The target is a bacterial DUF4258 domain-containing protein.

Here is its sequence: MHSHRFDRPIRITAHARNRMIERGIDEILLQDLIETGEVRHKDDRRLWIAKCYPQRNDNLVCAAAALESALVIKTLMHHFSWEKKP

And here is the starting nanobody, numbered sequentially along the chain: EVQLVESGGGLVEAGGSLRLSCVASGLTFDTFILAWFRQVPGQEREFVSHIRWRSRKTYYADSVKGRFTISRDNAKNAMYLQMNELKPDDTAVYYCAAGRAGRRNLTSPSAYDFWGQGTQVTVSS

The predicted pose of the binder on its target:
Amino acid sequence: MHSHRFDRPIRITAHARNRMIERGIDEILLQDLIETGEVRHKDDRRLWIAKCYPQRNDNLVCAAAALESALVIKTLMHHFSWEKKP
Amino acid sequence: EVQLVESGGGLVEAGGSLRLSCVASGLTFDTFILAWFRQVPGQEREFVSHIRWRSRKTYYADSVKGRFTISRDNAKNAMYLQMNELKPDDTAVYYCAAGRAGRRNLTSPSAYDFWGQGTQVTVSS
Repeated sequence: MHSHRFDRPIRITAHARNRMIERGIDEILLQDLIETGEVRHKDDRRLWIAKCYPQRNDNLVCAAAALESALVIKTLMHHFSWEKKP
Repeated sequence: EVQLVESGGGLVEAGGSLRLSCVASGLTFDTFILAWFRQVPGQEREFVSHIRWRSRKTYYADSVKGRFTISRDNAKNAMYLQMNELKPDDTAVYYCAAGRAGRRNLTSPSAYDFWGQGTQVTVSS
């Protein structure tokens, strides 16, 4: 897998693959999430990518990732919300 | 602390060449997109060129294609702009910029999070 958006290979951790199986997220959906999702940075290296998939009932779908020599997908979340409370 | 410092600006005759440098500190280059912008007083910053860190793919504004070359030196944490066949219309303050990965519309100033102080380039006719 390769990301044009992030200009590097995509590497999926064993933990993230387990979350993908549990939550019905395949590599096609993950590729689309990475290339087209909304990105928010925690810092220079860590980020979240989230997107709504209208056919799913567990939106948003979100990947937590790190920028290394690859884009490392650390985990996948569902029922994700960007909203933060005061 | 992220800092971008431009150098290499100056006065040059039309048809001449200059090489701009941008040295960065406090950032990991492999996580950023680097770009050059320029600005004439009273106008918005204009996109000049950007370079991808890993692939080294480059993109240029039409007004500078074939005359300007963007490059980088990982060992020095530096980016360069070689400007050949300079024209009076190239007169501007040139800015180095860095944007976090995954930003869209990389020709827009809004895609870039960190900026240098600028270096003046003046091309006399």

Every structure and effect that follows is a computed prediction, unverified by experiment.

We begin with two substitutions in the binder, S55G and R100Q. S55, in CDR2, hydrogen-bonds to target D7 through both backbone and side chain, while R100, in CDR3, lies against target H41 and forms a salt bridge with target D44. Predicted binding is weaker, so the starting design remains the current lead. The variant cannot be placed reliably on the target. Losing those polar interactions may be the cause, but we cannot separate the two changes.

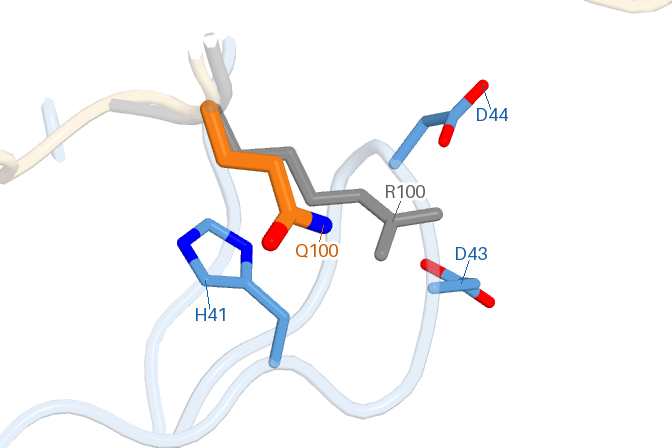
R100Q beside target H41, D43 and D44, with the old side chain in gray, the new one in orange and target residues in blue. Each close-up shows one of several predicted models, with close polar atoms joined by dashes; the text goes by what most predictions agree on, which may be fewer bonds.

Next is F32Y in CDR1, where the phenylalanine rests against target D44. Predicted affinity is essentially unchanged, and the substitution is not kept. Tyrosine preserves the contact and adds a hydrogen bond to D44, but binder R54 now sits near the likewise positive target R8, which may offset any gain.

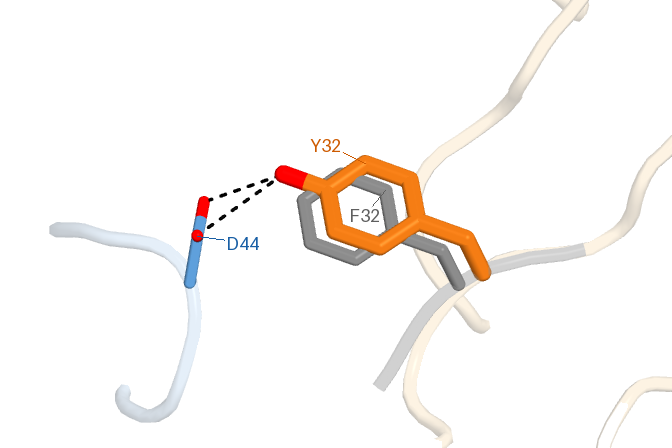
F32Y beside target D44.

Trial three is R54I in CDR2. This arginine lies along target D7 and R8, bonds through its backbone to D7, and hydrogen-bonds to the backbone of target S69. The substitution is expected to reduce affinity greatly. No dependable binding geometry emerges, so there are no new contacts to explain why isoleucine fares poorly in this sequence.

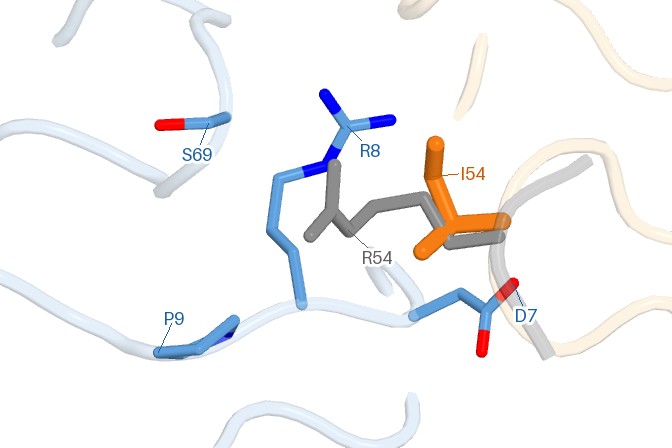
R54I, with the variant laid onto the earlier design's pose, near target D7, R8, P9 and S69.

Now we combine F32Y with A101L. Binder F32 touches target D44, and A101, in CDR3, sits against target F6 and L67 with its backbone bonded to target H41. The pair is predicted to boost binding and becomes the current lead. Y32 again hydrogen-bonds to D44, and binder R54 again approaches target R8. L101 keeps F6 and the H41 bond, though not L67. Since F32Y alone is neutral, the leucine probably makes the difference, perhaps by covering more of the F6 ring.

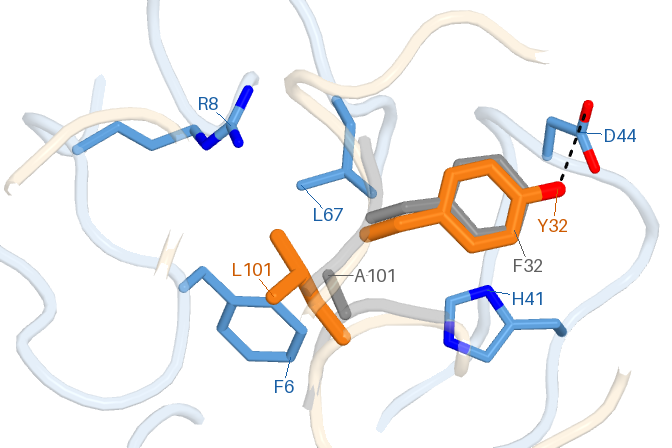
A101L and F32Y among target F6, R8, H41, D44 and L67.

In trial five, T31E replaces a CDR1 threonine that touches target L67. Predicted affinity is lower. The glutamate forms a salt bridge with target R45, but also lands near the negative target D44 and gives up L67. Repulsion and lost packing plausibly outweigh the new ion pair.

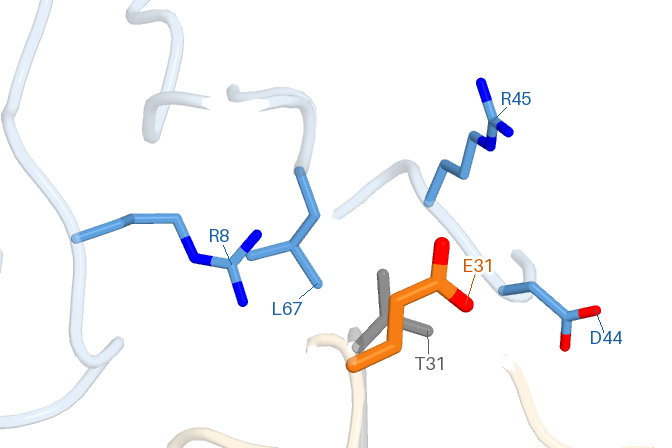
T31E with target R8, D44, R45 and L67.

Over in CDR3, we try G102E, at a glycine whose backbone hydrogen-bonds to target R5. This is computed to be unfavorable. The glutamate touches target R5, F6, V39 and H41 and hydrogen-bonds to H41. Yet the backbone bond to R5 disappears, as do the bonds from binder L101 to target H41 and from binder R104 to target T36. Making room for a side chain seems to pull the loop out of register.

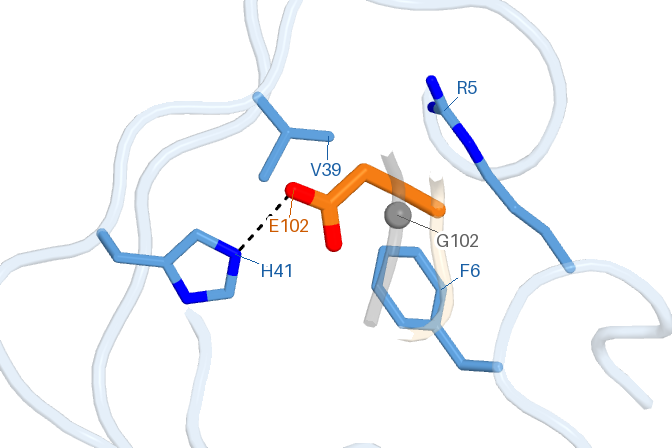
G102E with target R5, F6, V39 and H41.

G102Y puts an aromatic ring on that same glycine, the backbone partner of target R5. Predicted binding is much weaker. The complex has no well-defined arrangement, and a reasonable inference is that the ring cannot fit where the loop runs so close to the target.

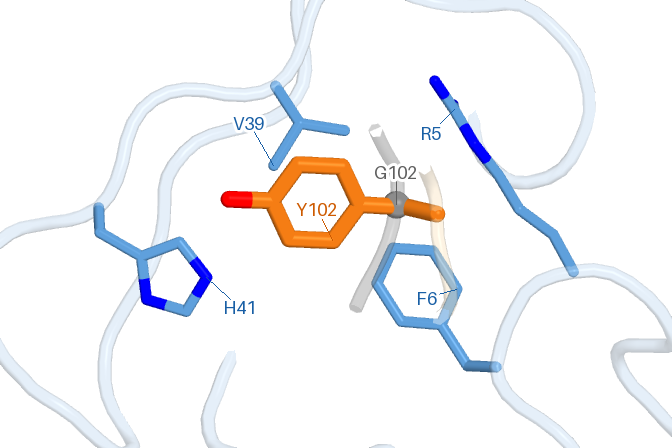
G102Y with target R5, F6, V39 and H41.

Trial eight changes two CDR2 arginines, with R52K and R54N. In the current lead, R52 touches target D7 and bonds to the backbone of target R5, while R54 bonds to the backbones of target D7 and S69 and lies against target R8. Together they are predicted to diminish binding. K52 still touches D7, N54 hydrogen-bonds to it, and binder R100 gains contact with target D43. However, the arginines' bonds to R5 and S69 are gone, along with binder R104's bond to target T36. These losses may contribute, though neither substitution can be singled out.

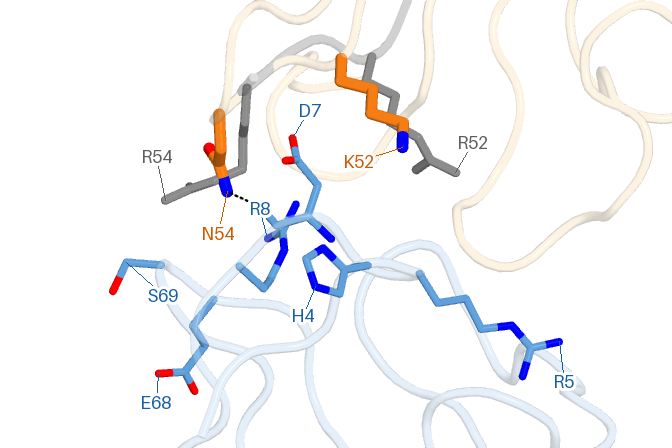
R52K and R54N near target H4, R5, D7, R8 and S69.

With L101F, we enlarge the leucine that meets target F6 and bonds through its backbone to target H41. The change is expected to reduce affinity. Phenylalanine retains both interactions and also reaches target D7, so no lost contact explains the result. Its rigid ring may simply fit less comfortably than leucine.

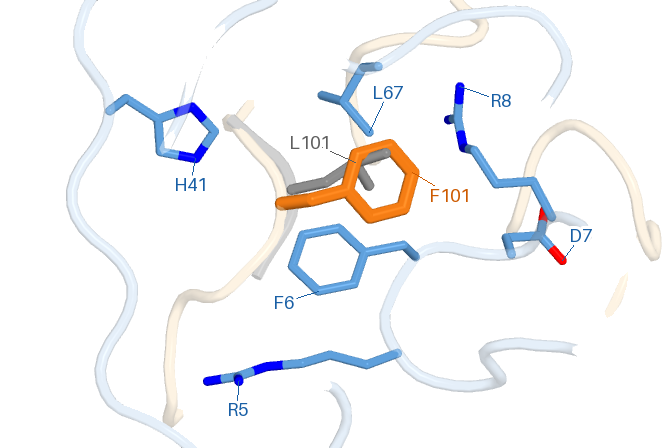
L101F near target F6, D7, H41 and L67.

Trial ten applies R54I to the current lead, with its Y32 and L101. Here the arginine bonds to the backbones of target D7 and S69 and presses against the positive target R8. Predicted affinity is higher, and I54 is carried forward. The isoleucine bonds through its backbone to D7, and binder R100 picks up target D43. Removing a positive charge beside R8 may help, since that repulsion is present before this trial but absent from the starting design, where the same substitution fares so badly. A substitution's value can depend on the rest of the binder.

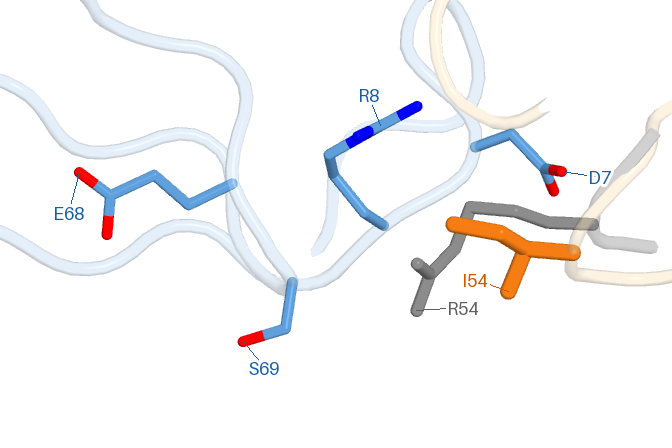
R54I with target D7, R8, E68 and S69.

R104L removes a CDR3 arginine that sits near the positive target R5 and hydrogen-bonds to the backbone of target T36. Predicted binding stays about the same, and the current lead keeps R104. Leucine finds no lasting partner on the target, so shedding a repulsion and losing a hydrogen bond may roughly cancel.

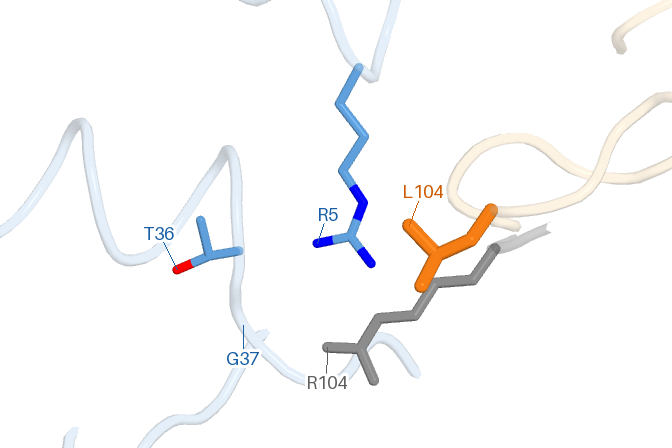
R104L with target R5, T36 and G37.

Back in CDR1, we pair T28V with Y32R. T28 only grazes target R45, whereas Y32 rests on target D44 and hydrogen-bonds to it. The combination is computed to be strongly unfavorable, and it yields no trustworthy placement. Arginine might seem a natural partner for aspartate, but it may not reproduce the fit of the tyrosine ring. The valine could also be responsible.

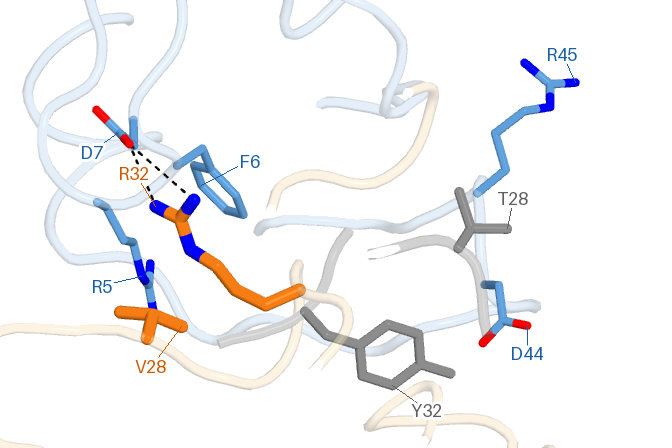
T28V and Y32R with target R5, F6, D7, D44 and R45.

Trial thirteen is W53P in CDR2, where the bulky tryptophan makes only glancing contact with target D7. This is expected to enhance affinity, and P53 joins the current lead. Proline settles against D7. Elsewhere, binder T28 now touches target D44 and hydrogen-bonds to it through backbone and side chain, while binder R104 lets go of target T36. Proline restricts the backbone, and that, or the removal of bulk, may let CDR1 and CDR2 seat more closely.

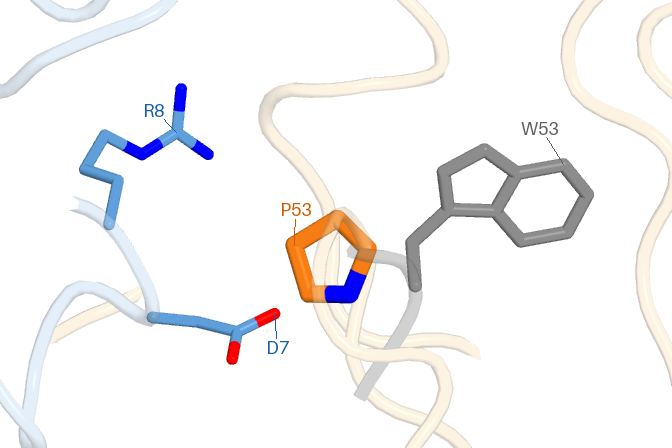
W53P beside target D7 and R8.

Now consider R100L. The arginine lies against target H41 and D43 and forms the salt bridge to target D44. Predicted affinity is far lower. Leucine touches H41 and D44 but cannot pair with a charge, and binder T28 loses its hold on D44 too. This acidic loop of the target appears to favor a positive partner, which also fits the earlier trial containing R100Q.

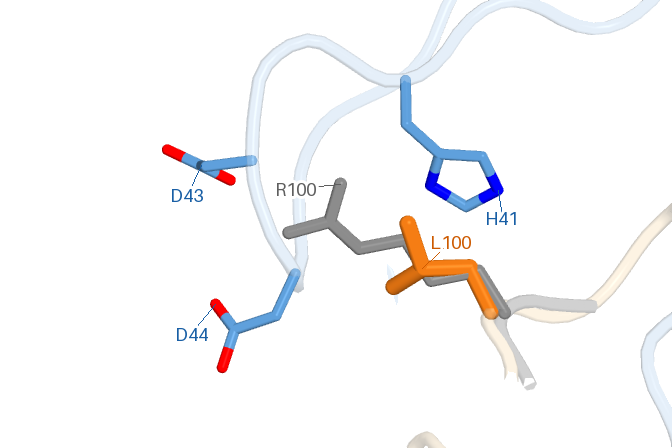
R100L beside target H41, D43 and D44.

Trial fifteen brings D30E and Y32S together in CDR1. D30 bonds through its backbone to target R8, and Y32 offers its ring and hydroxyl to target D44. They are predicted to diminish binding sharply. E30 keeps the backbone bond, but S32 makes no consistent contact. Binder T28 also loses its backbone bond to D44, and binder I54 its contact with R8. The short serine is the likelier culprit, although it is not tested alone.

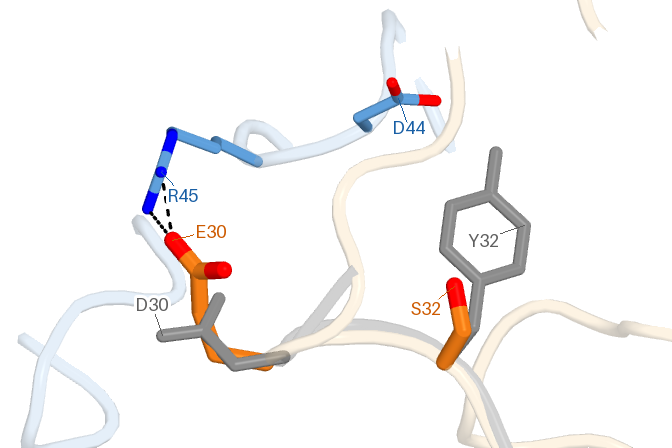
D30E and Y32S with target D44 and R45.

Then we have I54V with S55R. In the current lead, I54 nestles against target D7 and R8, both binder positions make backbone bonds to D7, and the S55 hydroxyl bonds to it as well. Here predicted binding is far weaker. V54 holds D7 but loses R8, and R55 merely brushes D7. Binder T28 detaches from target D44, although binder D30 gains a salt bridge with target R45. The pair probably disrupts a close-fitting cradle around D7 that an opposite charge cannot replace.

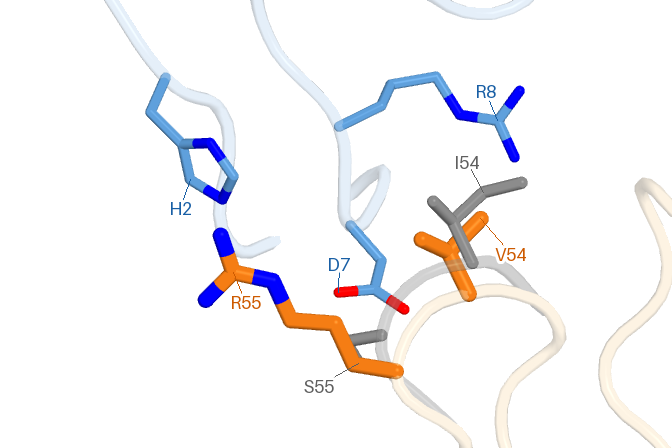
I54V and S55R with target H2, D7 and R8.

L101I swaps the leucine on target F6, backbone-bonded to target H41, for its isomer. The swap is computed to be unfavorable. Isoleucine keeps both interactions and adds target L67, so the contacts do not explain the drop. Alongside alanine and phenylalanine, it suggests that exact shape matters here beyond hydrophobicity.

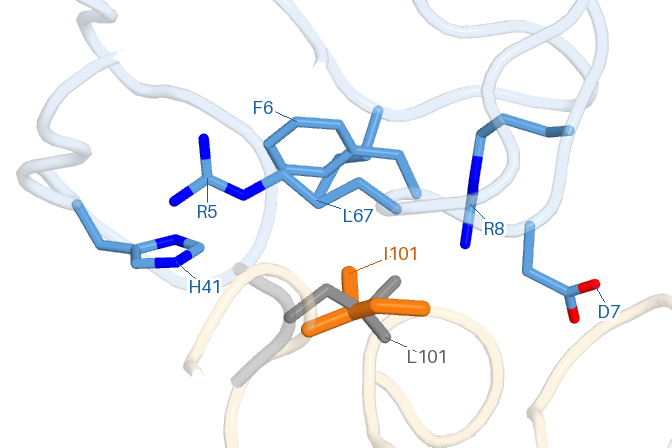
L101I near target F6, H41 and L67.

In trial eighteen, I54S puts a small polar residue in place of the isoleucine lying against target D7 and R8. It is expected to reduce affinity substantially. Serine stays on D7 and even adds a hydrogen bond to its backbone, but the R8 contact goes, and binder T28 comes away from target D44. Isoleucine's nonpolar bulk may help hold the binder in a position that CDR1 also benefits from.

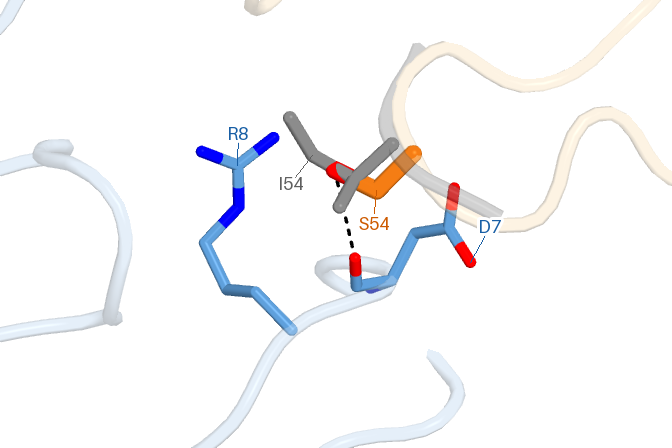
I54S beside target D7 and R8.

G102A adds a methyl group to the glycine whose backbone bonds to target R5. Predicted affinity is much lower. Alanine keeps no stable contact, binder L101 loses its backbone bond to target H41, and binder R100 leaves target D43. With glutamate and tyrosine also disfavored, this position seems to need glycine's minimal size or its unusual backbone freedom.

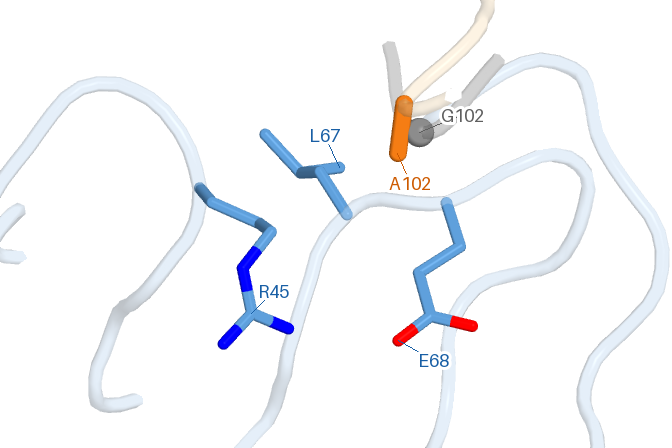
G102A, with the old binder laid onto the new pose, near target R45, L67 and E68.

That leaves the design from trial thirteen as the best overall. It carries F32Y, W53P, R54I and A101L, its interface is modelled with confidence, and its predicted binding is far stronger than that of the starting nanobody.

Here is its sequence: EVQLVESGGGLVEAGGSLRLSCVASGLTFDTYILAWFRQVPGQEREFVSHIRPISRKTYYADSVKGRFTISRDNAKNAMYLQMNELKPDDTAVYYCAAGRLGRRNLTSPSAYDFWGQGTQVTVSS

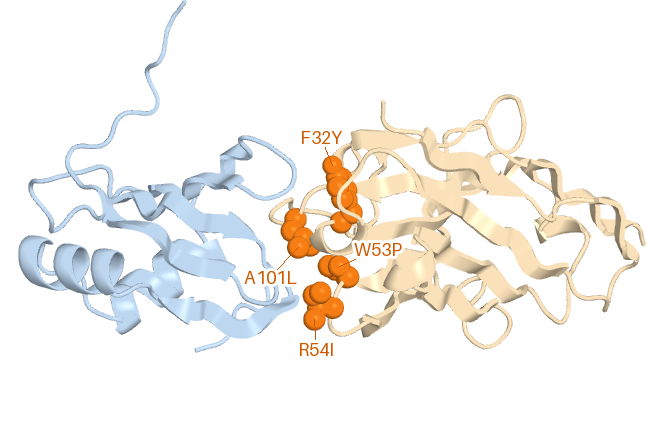
The whole final complex, with the target in pale blue, the binder in pale orange and the side chains that differ from the start as orange spheres.

So what does this target want from a binder? The predictions favor a close fit around two target aspartates, D7 and D44, and along the target surface formed by R5, F6 and H41. Around target D44, they favor a positive arginine at binder position 100, a tyrosine at 32, and hydrogen bonds from the threonines at 28 and 31. Around target D7, they favor proline at 53, uncharged isoleucine at 54 once Y32 and L101 are present, and a small, hydrogen-bonding serine at 55. Binder R52 also rests on D7, and the backbone of binder D30 holds the neighboring target R8. Against target F6, leucine is the preferred shape at 101, followed by glycine at 102, so that the binder's backbone can bond to target H41 and R5.

The predictions argue against a side chain at 102, a negative charge at 31, loss of the charge at 100, and an aromatic or beta-branched residue at 101. They also disfavor shrinking I54 and, less certainly because those substitutions come in pairs, replacing Y32 or S55. Above all, they favor keeping the existing fit and backbone hydrogen bonds intact over adding a salt bridge or extra contact at their expense.